Designing a minibinder against a Bacteroidota acetyltransferase

The target is a GNAT family acetyltransferase from Bacteroidota, or possibly one domain of it. The site spans helices, strands and loops, mixing hydrophobic patches with charged side chains.

Target sequence: MKLELIHDNYPWNLLLLADPDRAAISRYLGNSDCYVARDGEVLAGVAVLHSLSGTTAELMNIAVDPGLQQKGYGSRILSLLINRLKDQGFQLLEVGTGTFGYQLKFYQKLGFRVTAIRKDFFLEHYPEPVMEEGLQHKDMLLLSLDLTGSGQ

Starting minibinder, 66 residues: MILYSYFDEDTGDYALLAKISDDELLLTESFKDKDGNRIYAAYLIKFDGDKITIDVLFSSSSGKRV

All structures and outcomes here are computed, and none is measured in a lab. Each mutant is made from the best design so far, the incumbent, and compared with it. Substitutions always refer to the binder.

Does L16M+R65H+V66L reduce the binder's affinity for the target?

Prediction: No, affinity seems steady, and the starting design remains the incumbent. M16 rests on the target's V114 and L141, as leucine did. In the binder's tail, H65 trades contacts with target Q69 and Y102 for L17, A18, Q103 and a backbone hydrogen bond to V64. L66 keeps target Y102 and F106, exchanges V64 for I62 and loses the backbone bond to Q70. These trades may cancel out.

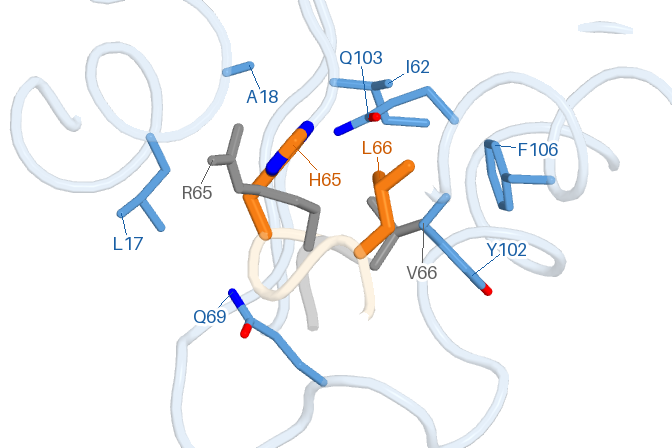
V66L and R65H near target Q69, Y102 and F106, with old side chains gray, new ones orange and target residues blue. The close-ups each come from a single predicted structure, whose polar contacts are dashed; some don't hold up in repeat predictions, and the text doesn't count them.

Would F7L+L26F+V66L be a gain or a loss for binding?

Prediction: A large loss, leaving no reliable model of the complex. In the incumbent, F7 lies against target Q108, K109 and R113, and L26 against T99. V66L was tolerated in the previous combination, so suspicion falls on the other two substitutions.

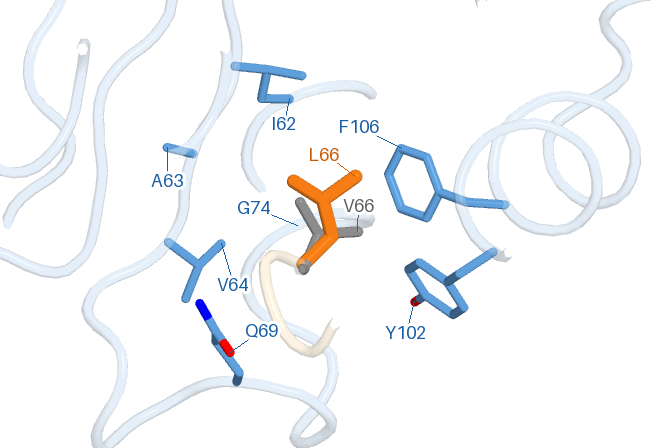
V66L among target V64, Y102 and F106.

Does I20E+L26H+F58Q make this a weaker binder?

Prediction: Yes, much weaker, and its placement becomes uncertain. I20 originally meets target K119, L26 meets T99, and F58 meets F100, E133 and L135. Making all three polar probably sacrifices hydrophobic packing.

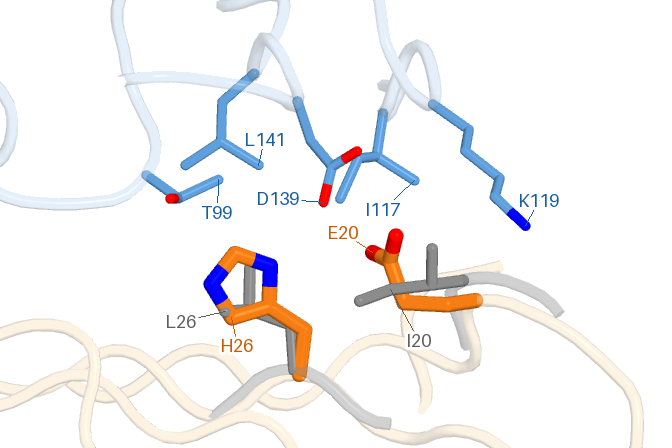
I20E and L26H, overlaid on the incumbent's pose, near target T99, I117 and K119.

Does S5G reduce affinity?

Prediction: Yes, affinity seems to fall sharply, with no dependable pose. S5 only grazes target Q108, so contacts do not explain this. Flexible glycine may destabilize the binder's first strand.

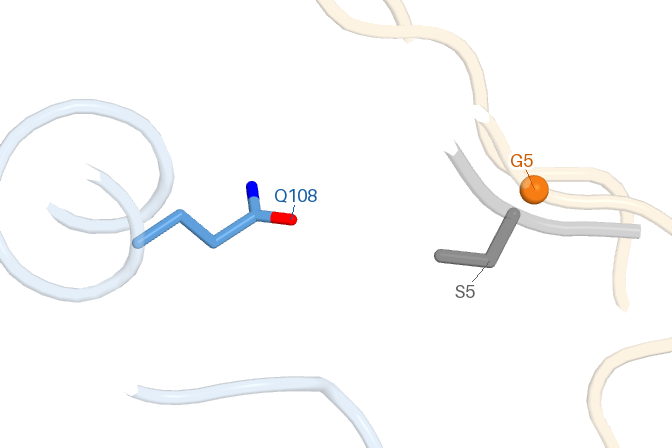
S5G, overlaid on the incumbent's pose, beside target Q108.

Would L26K+R38I+V66I help or hurt binding?

Prediction: It hurts greatly, and no clear binding mode emerges. R38I removes a positive charge close to target K105, which ought to ease repulsion. Placing lysine where L26 touches target T99, or enlarging V66 against Y102 and F106, may outweigh that, but the effects cannot be separated.

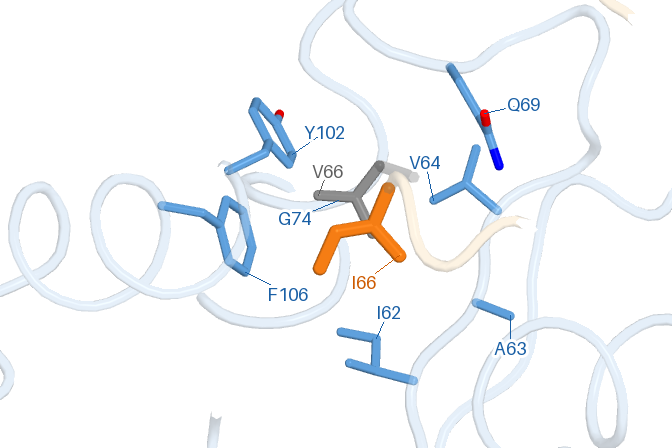
V66I beside target V64, Y102 and F106.

Is the binder weaker with F7M+R65N+V66A?

Prediction: Yes, a weaker binder. M7 preserves phenylalanine's contacts with target Q108, K109 and R113. However, N65 only brushes target Q69, Q70 and Y102, while A66 makes a backbone hydrogen bond to Y102 but gives up valine's packing and its bond to Q70. A looser tail is a plausible cause.

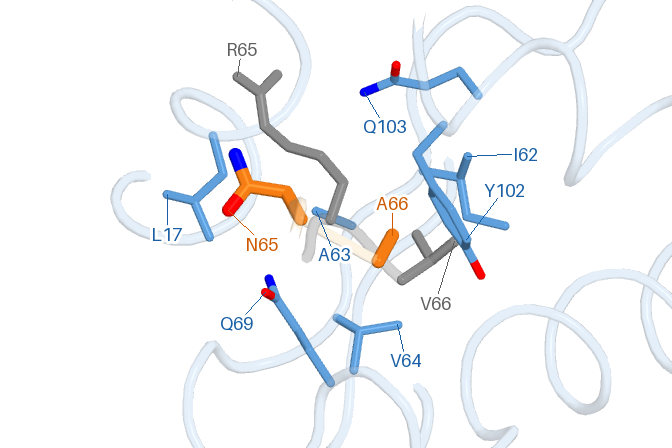
V66A and R65N near target V64, Q69 and Y102.

Does S5N+G12D+L25Y reduce affinity for the target?

Prediction: No, affinity seems to increase, and all three substitutions pass into the new incumbent. Where serine hardly reached the target, N5 hydrogen-bonds to the backbone of V114. G12 merely skimmed target K105, whereas D12 lies against K105 and K109 and forms a salt bridge with K109, a natural match for this positive patch. Y25 makes no lasting target contact. Elsewhere, binder S21 now touches target K119, and binder K64 packs against Q70. The new polar bonds could explain the gain, though no substitution is tested alone.

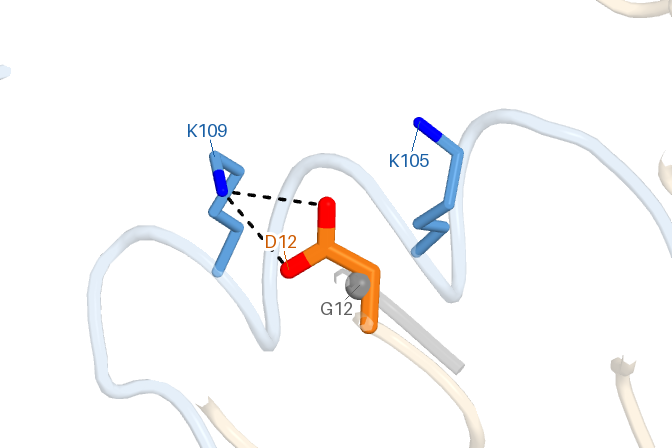
G12D beside target K105 and K109.

Would Y14H be a gain or a loss for binding?

Prediction: A large loss, without a trustworthy pose. Y14 covers L104, K105 and Q108 on a target helix. The smaller, more polar histidine ring probably cannot replace that broad contact.

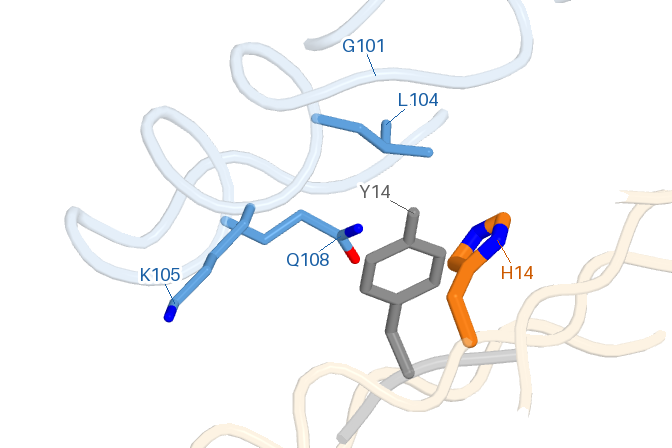
Y14H facing target L104, K105 and Q108.

Might Y14E+L57M+G63W make the binder weaker?

Prediction: Yes, far weaker, with no settled position on the target. Glutamate could in principle pair with target K105, but it removes the tyrosine ring. Binder L57's packing against target F100 and L135, and G63's backbone bond to target E132, may also suffer.

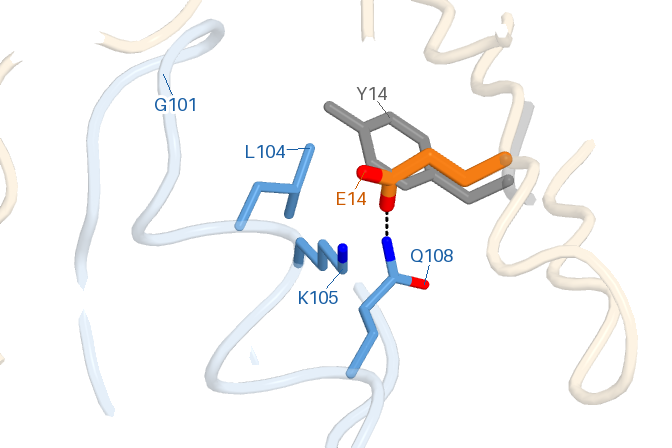
Y14E near target G101, L104, K105 and Q108.

Does F7I lower affinity?

Prediction: Yes, affinity seems to drop steeply, and the complex is uncertain. Isoleucine is still hydrophobic, so shape appears to matter: a flat ring may lie along target Q108, K109 and R113 better than a short, branched chain.

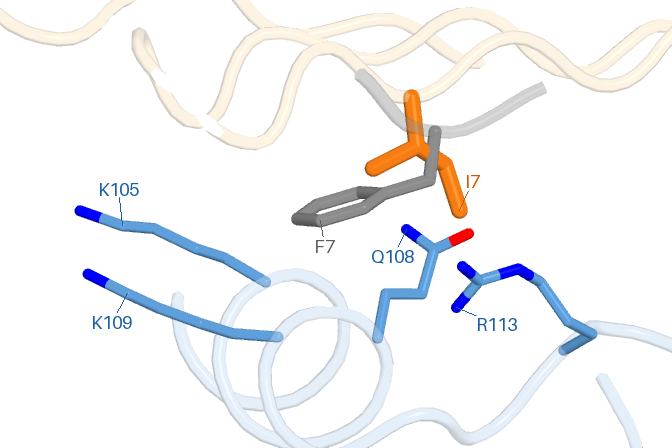
F7I beside target Q108, K109 and R113.

Would binding gain or lose from Y14T?

Prediction: It loses heavily, and the binder adopts a different pose. Of tyrosine's target partners, L104, K105 and Q108, T14 retains only K105. Threonine is probably too short to span the patch.

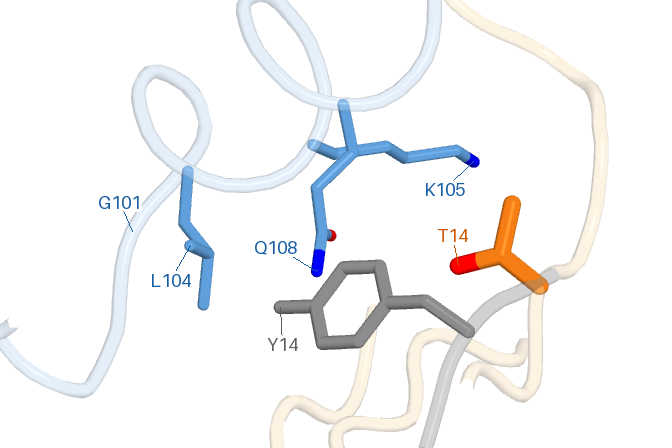
Y14T with target L104, K105 and Q108.

Does F7Y make this a weaker binder?

Prediction: Yes, much weaker, with no convincing pose. The ring that meets target Q108, K109 and R113 gains only a hydroxyl, which suggests that there is little room or no hydrogen-bond partner at its tip.

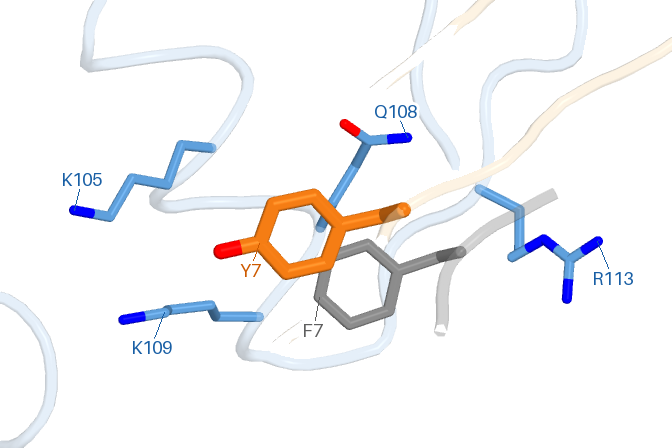
F7Y near target Q108, K109 and R113.

Does F7H+Y14H+L44Y reduce affinity?

Prediction: Yes, affinity seems far lower, and the binder cannot be placed reliably. Both rings flanking target Q108 become smaller and more polar. Y14H alone was already very costly, so the effect of changing binder L44, which just reaches target K138, is unknown.

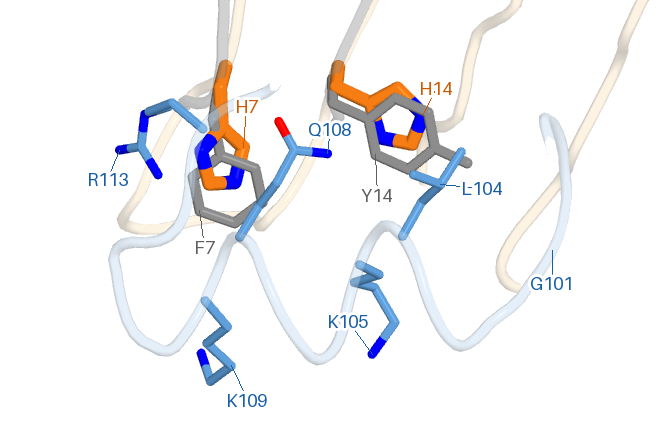
Y14H and F7H, overlaid on the incumbent's pose, near target L104, Q108 and R113.

Would Y14V+L44R+S60A be a gain or a loss?

Prediction: A large loss of binding, leaving the pose unresolved. Valine probably covers too little of target L104, K105 and Q108. Binder L44 and S60 have only glancing contacts with target K138 and E133, although an arginine near K138 could add repulsion.

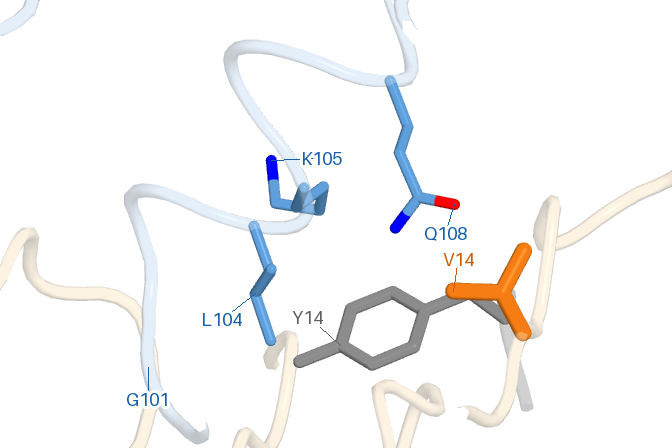
Y14V, overlaid on the incumbent's pose, facing target L104, K105 and Q108.

Is the binder weaker with L17I?

Prediction: Not weaker; stronger, in fact, and this mutant becomes the incumbent. Neither residue at binder position 17 touches the target consistently, so the effect is presumably indirect, perhaps reflecting isoleucine's preference for strands. Binder I2 picks up target A116 and L26 picks up I117, while E24 comes near the like-charged D139. The tail sheds packing against target Q70 and V64 and a hydrogen bond to the target's own L17.

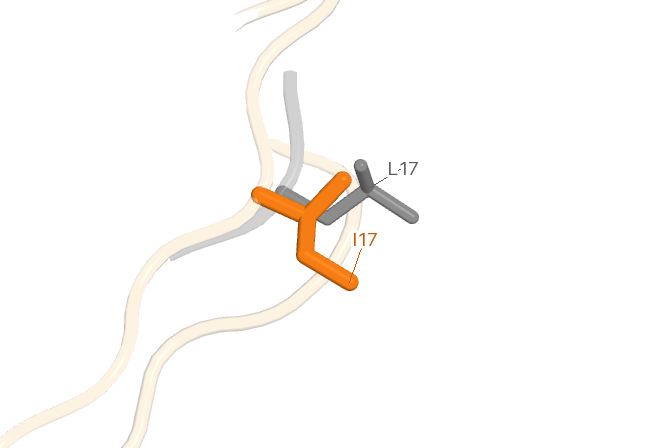
L17I in the binder, with no target residue close enough to draw.

Does I2F+E24A+Y40R reduce affinity?

Prediction: Yes, affinity seems to decrease greatly, with no credible pose. Alanine cannot keep E24's salt bridges to target K119 and K138. Arginine brings positive charge where Y40 meets target G101, Y102 and K105, and phenylalanine may crowd I2's place on target V114, T115 and A116. Any of these could contribute.

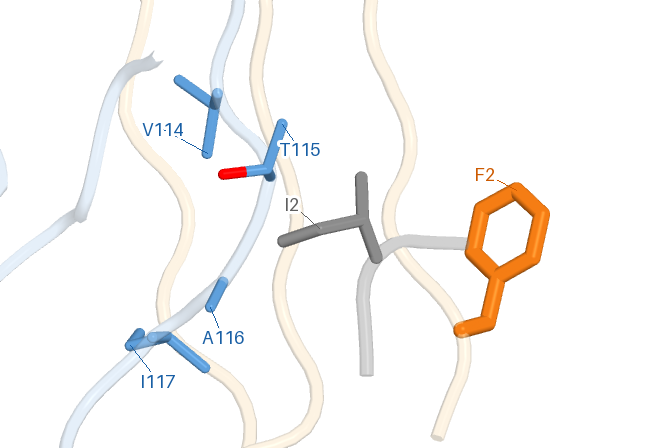
I2F, overlaid on the incumbent's pose, along target V114, T115 and A116.

Would I20Y+L26E+L57M be a gain or a loss for binding?

Prediction: A loss. Y20 keeps target I117 and K119 and now hydrogen-bonds to D139, and M57 keeps target F100 and L135. E26 gives up leucine's packing against target T99 and I117 and puts a negative charge near D139, making it the likeliest cause.

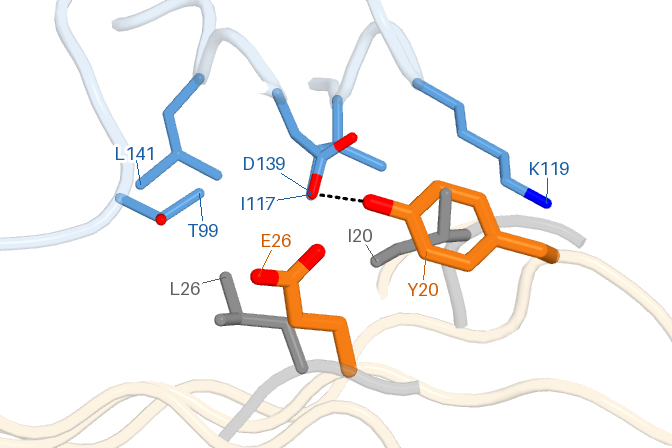
I20Y and L26E near target T99, I117, K119 and D139.

The best design carries S5N+G12D+L17I+L25Y. It is predicted to bind far better than the starting design, through a confidently modelled interface.

Final sequence: MILYNYFDEDTDDYALIAKISDDEYLLTESFKDKDGNRIYAAYLIKFDGDKITIDVLFSSSSGKRV

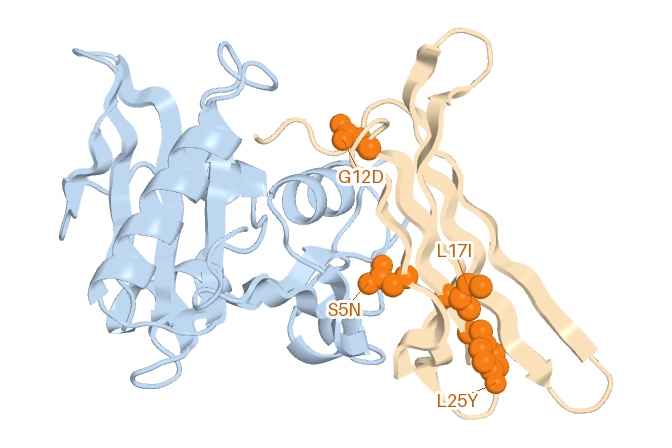
The final complex, with the target pale blue, the binder pale orange and the substituted side chains as orange spheres.

Against this target, the predictions favor phenylalanine at binder position 7 and tyrosine at 14, covering the target's L104, K105, Q108, K109 and R113. Single substitutions support these most directly. On evidence from combined changes, they also favor N5 bonding to the target's V114 backbone, D12 pairing with target K109, and leucine at 26 against target T99 and I117. Isoleucine is preferred at binder position 17, away from the interface.

The modelled interface also uses the binder's hydrophobic I2, L16, I20 and L57, its Y40 ring, its acidic E9 and E24 opposite positive target residues, and V66 against target Y102 and F106. The predictions argue against glycine at 5, isoleucine or tyrosine at 7, smaller side chains at 14 and, less certainly, charge at 26 or trimmed side chains in the tail.